The surface that the nanobody covered on its target, a STAS domain-containing protein from Streptomyces, was formed by several helical segments and the loops beside them. It combined exposed aromatic rings and an aliphatic patch with acidic residues in the loops and arginines on one helix.

Target sequence: MLVRMYSQQRHCEGGTGVSASAQWGSVWVMELCGELDLAFIDRVERATADVLRLFPGPLVYDLRHLGFADSLLVNHLLATRRQRPVGLIGTNRYVDRMLEVTGTAAVLPTFASPEAAEAGLTRAR

Starting nanobody sequence: QLQLVESGGGLVQAGGSMRLSCAASRNIDDYLVGWHRQAPGKQRELVAKIFEDDTRRADSVKGRFTISRDNTKNTVYLQMNSLKVEDTAVYYCAADSMDTMKDYWGQGTQVTVSS

In silico complex, binder last:
């Protein structure tokens, strides 16, 4: 039952790349959706650049509707992390192994929800 | 350091079948491997990807193409059935390494589908 949710992404409304982008409290949440589109990373990079210009807080990438992620996405997430705190919502087997193999899980934390991500990325005094 | 060699391309009649092979010079069990294609005057597009047992295919080839792998031979296959003239392209194999965060590409194999 659980395997089917991430092994076959059947719907990606609004196309590939960023399917939703909005402020959620003190963080900005971008929902990623993509299947087999070579322009995917370009769209994510452009959407990220737009957010960085208009919003000073942490960025959250929602991966729950993303089928695969490759090294291009992870490289982008790491590059963005150099500028802002970055968190992820959702995981899949490929992303988890990529973060483990690269040793980057601590700098790209994952959360179960936007609420958890906000709490985790803005928890300070 | 990783070399990928595509083979199996050629001329085939519409409605026919063909299997492409991507042979790797070393173990690629932990790689995300995919097939891409580029028709004349068109942008390169993803056709299919495989990571372990998980596979994905472009909508344009769903139900006709199947990606698979044989890890004992360090080889990834693309089985193409019900071929159409629109499938005519150079087909490329690509592998994305988790360890080095690099991608590797083959030189391509031509597939020509005649009516």
């Amino acid at each position: 039952m659980l395997v089917r949710m991430y092994s076959q992404q059947r719907h990606c409304e609004g196309g590939t790349g960023v399917s939703a982008s909005a402020q959620w409290g003190s963080v900005w949440v971008m929902e990623l959706c993509g299947e087999l589109d070579l322009a995917f990373i370009d769209r994510v990079e452009r959407a990220t650049a737009d957010v960085l210009r208009l919003f000073p807080g942490p960025l959250v990438y929602d991966l729950r509707h993303l089928g695969f992620a490759d090294s291009l996405l992870v490289n982008h997430l790491l590059a963005t992390r150099r500028q802002r705190p970055v968190g992820l919502i959702g995981t899949n087997r490929y992303v988890d192994r990529m973060l483990e193999v690269t040793g980057t899980a601590a700098v790209l934390p994952t959360f179960a929800s936007p609420e958890a991500a906000e709490a985790g990325l803005t928890r300070a005094r | 350091q990783l070399q990928l060699v595509e083979s199996g391309g050629g001329l085939v009649q519409a409605g026919g079948s063909m299997r492409l092979s991507c042979a790797a010079s070393r173990n690629i069990d932990d790689y995300l491997v995919g097939w891409h294609r580029q028709a004349p005057g068109k942008q390169r597009e993803l056709v299919a990807k495989i990571f372990e047992d998980d596979t994905r295919r472009a909508d344009s080839v769903k139900g006709r193409f199947t990606i698979s792998r044989d890890n004992t031979k360090n080889t990834v296959y693309l089985q193409m059935n019900s071929l159409k003239v629109e499938d005519t392209a150079v087909y490329y194999c690509a592998a994305d390494s988790m360890d080095t965060m690099k991608d590797y590409w083959g030189q391509g194999t031509q597939v020509t589908v005649s009516s």

No experimental measurements were involved, and all structures and effects on binding were computational predictions.

In the starting design, binder Leu32 in CDR1 and Phe51 in CDR2 lay against target Phe68 and Tyr94. Binder Lys49 and Arg56 paired with target Asp70 and Glu35, respectively, while acidic binder residues faced target Arg93 and Arg97. CDR3 covered the helical surface around target Ser71 and Met98. Each variant was made from the current lead, the best design up to that point, and compared with it.

The first variant, F51Y in CDR2, ranked far worse than the starting design. Binder Phe51 had rested against target Phe68, Tyr94 and Arg97, and with tyrosine the complex could not be modelled reliably. The added hydroxyl may have found neither room nor a partner, although there was no dependable structure to show this.

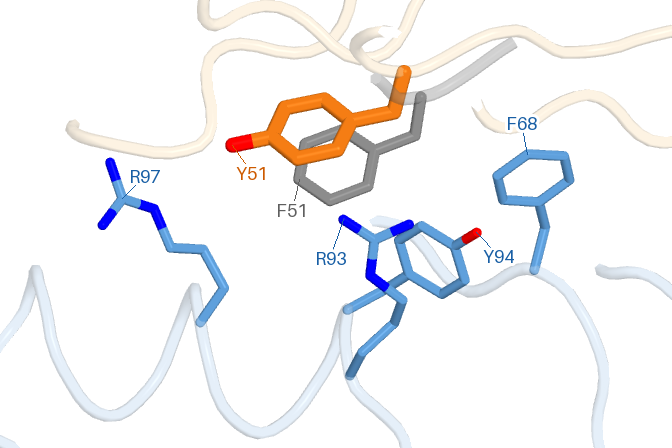
F51Y beside target Phe68, Arg93, Tyr94 and Arg97, with the old side chain in gray, the new one in orange and target residues in blue. In every panel, a dashed line is a polar contact in that particular model; only those that persist from model to model count as bonds in the text.

Predicted binding was stronger with D103L in CDR3. Binder Asp103 had made no consistent contact with the target, whereas leucine reached target Leu72, and binder Lys49 gained a hydrogen bond to the backbone of target Leu36. Replacing an unused charge with a hydrophobic contact was the likely benefit. This variant became the current lead.

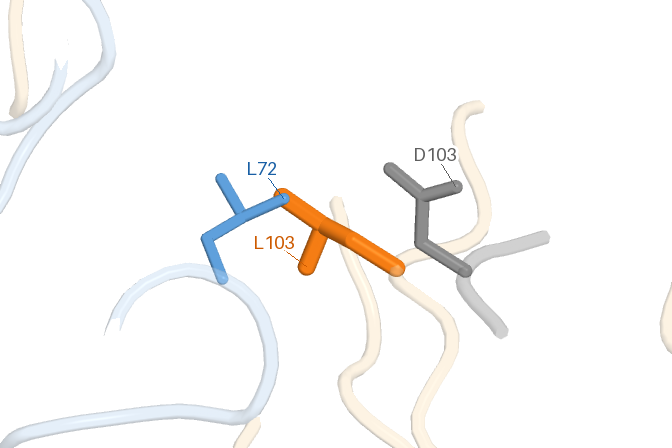
D103L shown with target Leu72.

S97A, also in CDR3, left the ranking about the same and was not kept. Binder Ser97 had only grazed target Tyr94, and alanine had no lasting contact, which suggested that the hydroxyl contributed little.

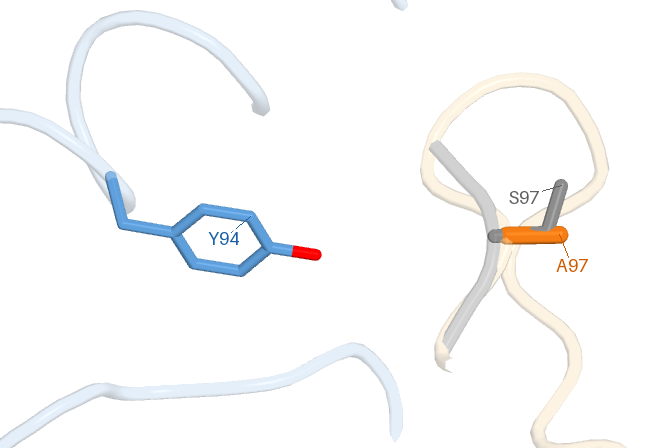
S97A shown with target Tyr94.

The CDR2 change K49L was predicted to be harmful. Binder Lys49 had lain against target Phe68 while forming a salt bridge to Asp70 and a hydrogen bond to the Leu36 backbone. Leucine touched target Leu36 and Phe68 but could make neither polar interaction, and nonpolar contact apparently did not compensate.

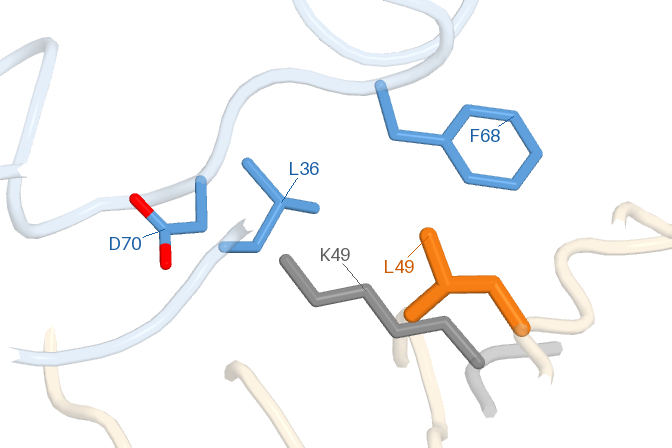
K49L with target Leu36, Phe68 and Asp70.

With F51N, predicted affinity was far lower, and no trustworthy binding arrangement emerged. Asparagine is small and polar, and it probably could not replace the broad face that binder Phe51 had presented to target Phe68, Tyr94 and Arg97.

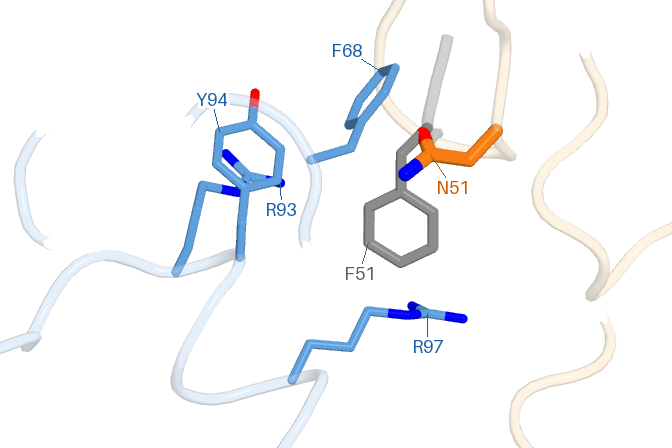
F51N with target Phe68, Arg93, Tyr94 and Arg97.

D54E in CDR2 ranked better and joined D103L in the current lead. Like the aspartate before it, glutamate touched target Phe68 and formed a salt bridge with Arg93, so the local contacts did not explain the gain. Farther away, binder Met101 picked up contacts with target Asn75 and Leu78. The longer side chain may have let the nanobody settle differently while retaining its charge.

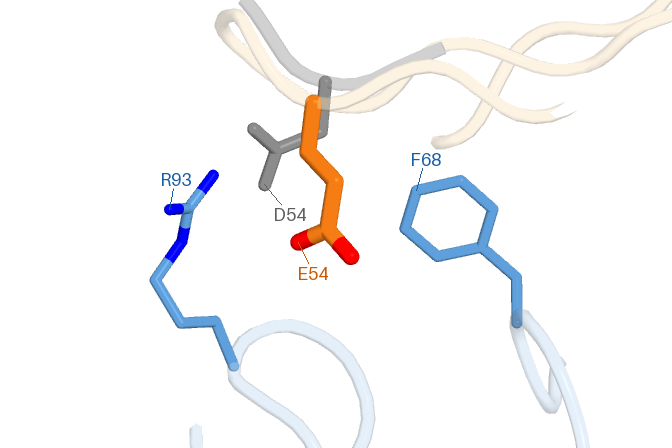
D54E with target Phe68 and Arg93.

M98L in CDR3 made predicted binding much weaker. Binder Met98 had contacted target Tyr94, Arg97, Met98 and Val101, with a hydrogen bond from its backbone to Tyr94. Leucine lost that bond and the Val101 contact, and binder Met101 also parted from target Asn75 and Leu78. A branched side chain seemed to fit this site less well than flexible methionine, despite being hydrophobic too.

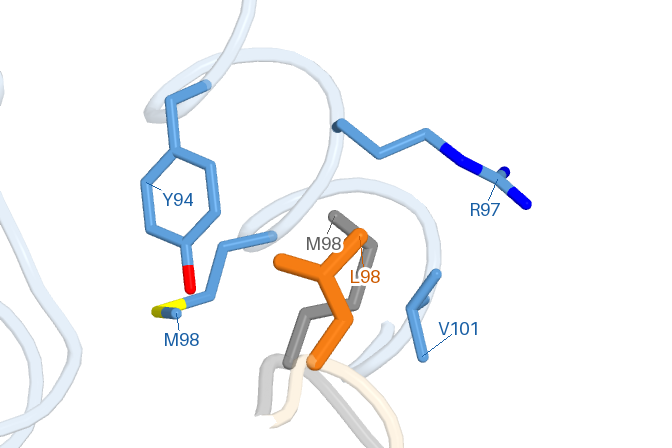
Binder M98L with target Tyr94, Arg97, Met98 and Val101.

K49Q was expected to hurt binding. Glutamine stayed against target Phe68 but lacked the lysine's hydrogen bond to the backbone of target Leu36, and binder Leu103 lost contact with target Leu72. Together with K49L, this suggested that the site needed the reach and positive charge of lysine, which neither neutral residue supplied.

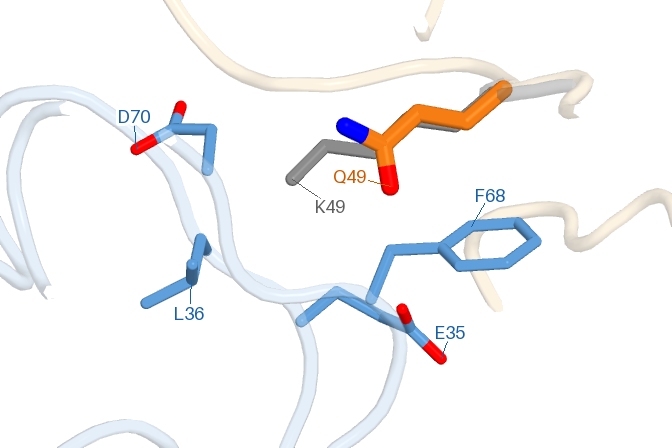
K49Q with target Glu35, Leu36, Phe68 and Asp70.

The variant M98I ranked worse than the current lead. Isoleucine preserved the contacts with target Arg97, Met98 and Val101, but gave up both the packing and the backbone hydrogen bond that methionine had made with target Tyr94. Both branched replacements had thus lost this bond, consistent with an unbranched chain helping to seat CDR3.

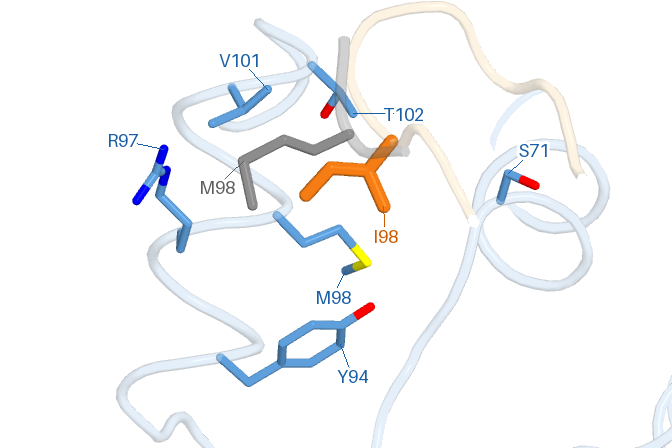
Binder M98I with target Tyr94, Arg97, Met98 and Val101.

D96Y in CDR3 was predicted to be very harmful. Binder Asp96 had sat close to the like charge of target Asp70, but it had also made hydrogen bonds to target Ser71 and Tyr94. The tyrosine variant could not be placed on the target with confidence. Its bulky ring probably disrupted this compact polar network, at a cost greater than any relief of repulsion.

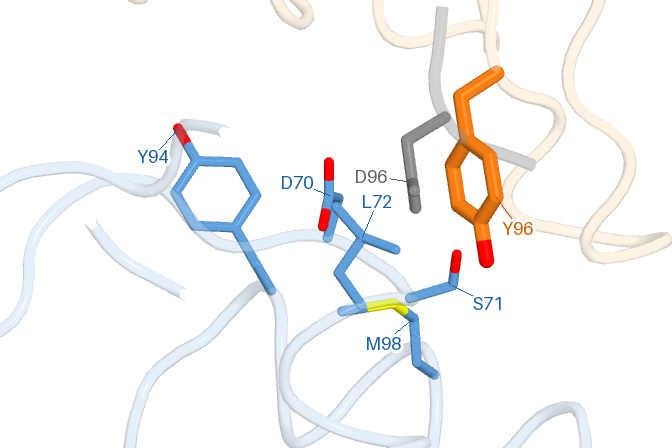
D96Y with target Asp70, Ser71, Leu72, Tyr94 and Met98.

F51L gave much lower predicted affinity. Leucine still touched target Tyr94, but lost the phenylalanine's contact with target Phe68 and its backbone hydrogen bond to Arg93. Binder Leu32 also came away from target Tyr94. Taken with the tyrosine and asparagine variants, this pointed to a need for a flat aromatic ring without a polar substituent.

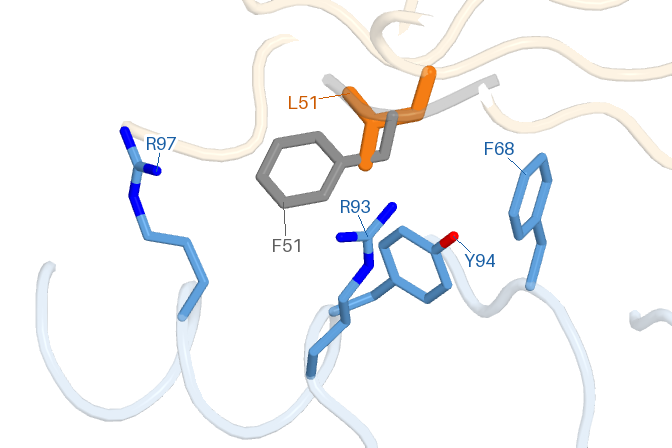
F51L with target Phe68, Arg93, Tyr94 and Arg97.

The CDR3 change D99V was predicted to be helpful, making D103L+D54E+D99V the current lead. Both aspartate and valine only brushed target Val101. Nearby, binder Met101 gained contact with target Met98, while binder Met98 lost contact with target Val101. These shifts offered no clear explanation, although removing a charge beside a hydrophobic patch may have lowered the cost of excluding water.

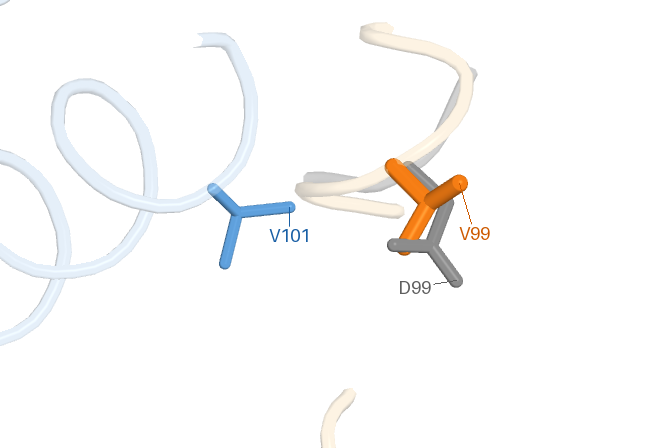
D99V shown with target Val101.

T55V in CDR2 was predicted to be harmless but brought no gain, and the current lead was retained. Threonine and valine have similar shapes, and each made only glancing contact with target Phe68, so the hydroxyl appeared dispensable.

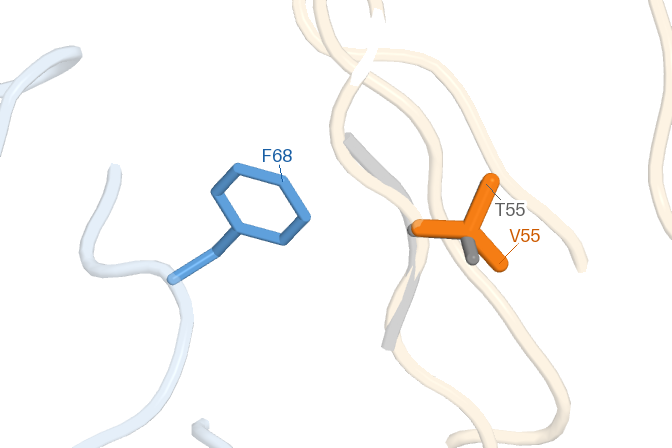
T55V shown with target Phe68.

Predicted binding was far weaker with E54M. In the current lead, binder Glu54 had touched only target Phe68, whereas methionine also reached Arg93 and Tyr94. However, binder Lys49 lost its salt bridge to target Asp70, and binder Asp96 lost its backbone hydrogen bond to target Tyr94. The extra packing may have disturbed these polar interactions, and an acid probably better suited the neighbourhood of target Arg93 even without a persistent salt bridge.

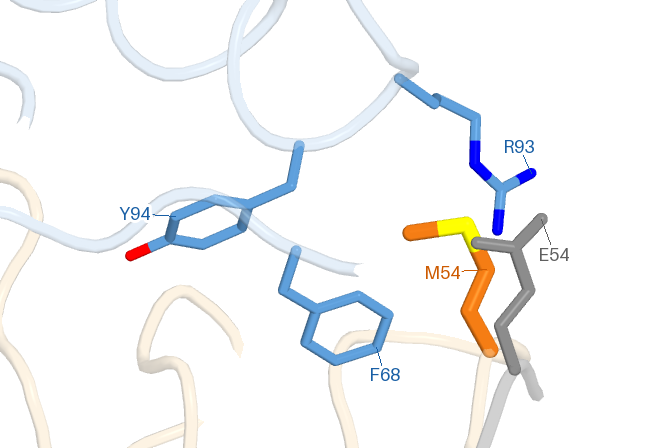
E54M with target Phe68, Arg93 and Tyr94.

M101I in CDR3 lowered predicted affinity. Binder Met101 had extended across target Val74, Asn75, Leu78, Met98 and Thr102. Isoleucine kept the backbone hydrogen bond to target Asn75 and added contact with Ser71, but no longer packed against Asn75 or Leu78. The shorter, branched chain seemed unable to span the patch.

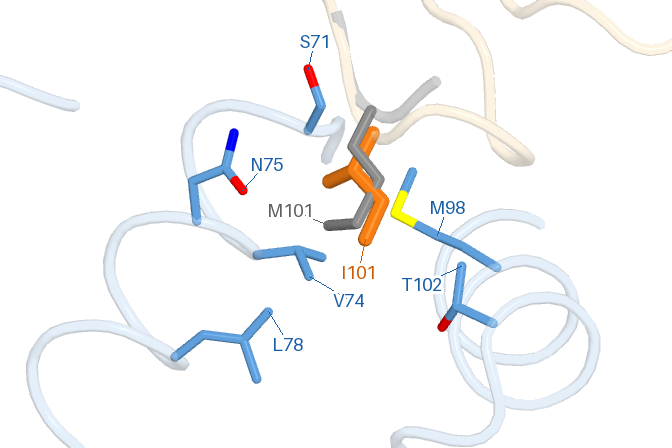
M101I with target Ser71, Val74, Asn75, Leu78, Met98 and Thr102.

V99L ranked about level with the current lead, so valine stayed. Leucine made fuller contact with target Val101 than valine had, with no evident benefit. This fitted the idea that losing the aspartate mattered more here than the size of its nonpolar replacement.

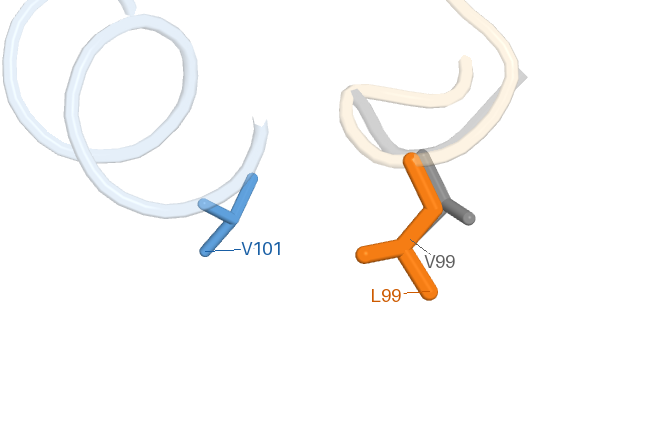
V99L shown with target Val101.

M101H was expected to hurt binding severely. Like isoleucine, histidine lost the methionine's packing against target Asn75 and Leu78, and it also lost the backbone hydrogen bond to Asn75. The salt bridge from binder Lys49 to target Asp70 disappeared, although one formed between binder Asp30 and target Arg97. A rigid, polar ring was probably a poor match for this largely aliphatic patch.

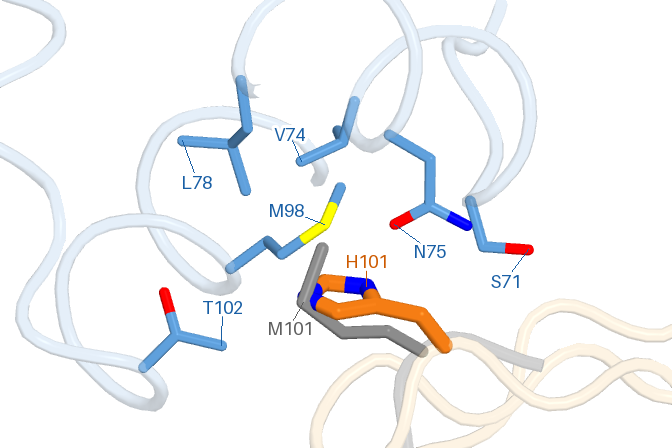
M101H with target Ser71, Val74, Asn75, Leu78, Met98 and Thr102.

In CDR1, L32S ranked far worse and yielded no reliable model of the complex. Binder Leu32 had nestled among target Phe68, Asp70 and Tyr94, and a small polar serine presumably could not cover the aromatic rings in the same way.

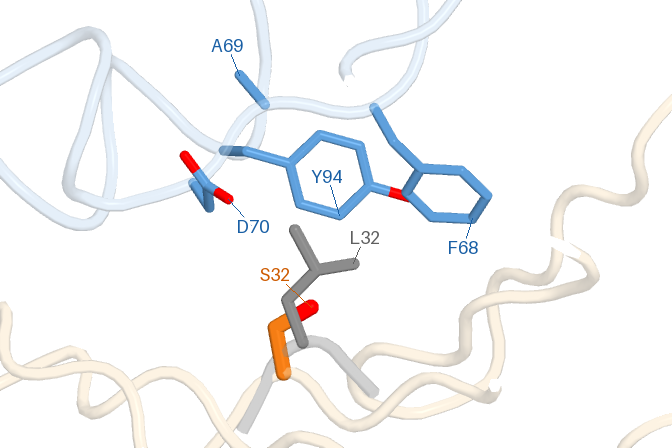
L32S with target Phe68, Ala69, Asp70 and Tyr94.

L32G led to much weaker predicted binding. Of the leucine's contacts, only a faint touch on target Tyr94 remained. Binder Lys49 also exchanged its bonds to target Leu36 and Asp70 for a hydrogen bond to the backbone of target Ala69. Both replacements suggested that hydrophobic bulk at this position supported the surrounding interface.

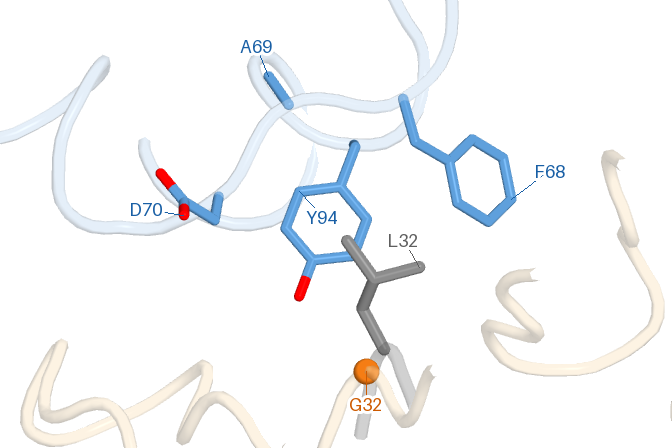
L32G with target Phe68, Ala69, Asp70 and Tyr94.

The best design overall was D103L+D54E+D99V. It ranked far better than the starting design, and its interface was predicted with confidence.

Final nanobody sequence: QLQLVESGGGLVQAGGSMRLSCAASRNIDDYLVGWHRQAPGKQRELVAKIFEDETRRADSVKGRFTISRDNTKNTVYLQMNSLKVEDTAVYYCAADSMVTMKLYWGQGTQVTVSS

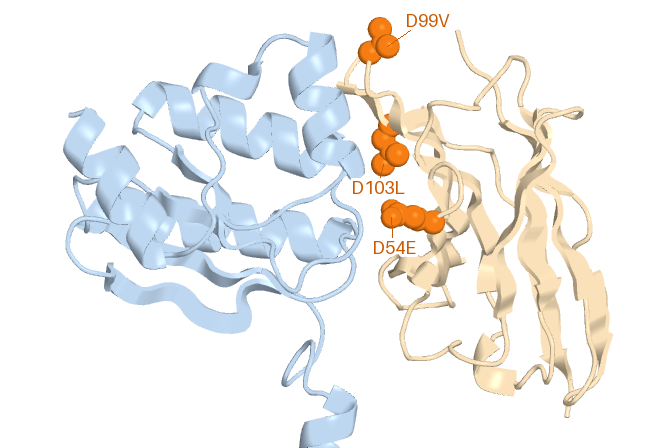
The whole final complex, with the target in pale blue, the binder in pale orange and the side chains changed by D103L+D54E+D99V as orange spheres.

Overall, the predictions favored a binder that covered target Phe68 and Tyr94 with a bulky aliphatic residue, Leu32, and an unsubstituted aromatic ring, Phe51. Around this core they favored binder Lys49 for target Asp70 and the Leu36 backbone, binder Asp96 for hydrogen bonds to target Ser71 and Tyr94, and an acid at binder position 54, preferably glutamate, near target Arg93. Binder Glu52, Asp53 and Arg56 supplied further salt bridges in the final model but were never varied.

On the target's helices, the predictions favored flexible methionines at binder positions 98 and 101, a leucine at position 103 against target Leu72, and valine or leucine in place of aspartate at position 99. Binder positions 55 and 97 tolerated the conservative changes tried. The binder changes to avoid were shrinking Leu32, altering the Phe51 ring, removing the charge at position 49 or 54, placing a large ring at position 96, and exchanging the methionines for branched residues or, at position 101, histidine. Added hydrophobicity was predicted to help where it replaced a barely engaged charge at the rim, and to hurt where it displaced an established polar interaction.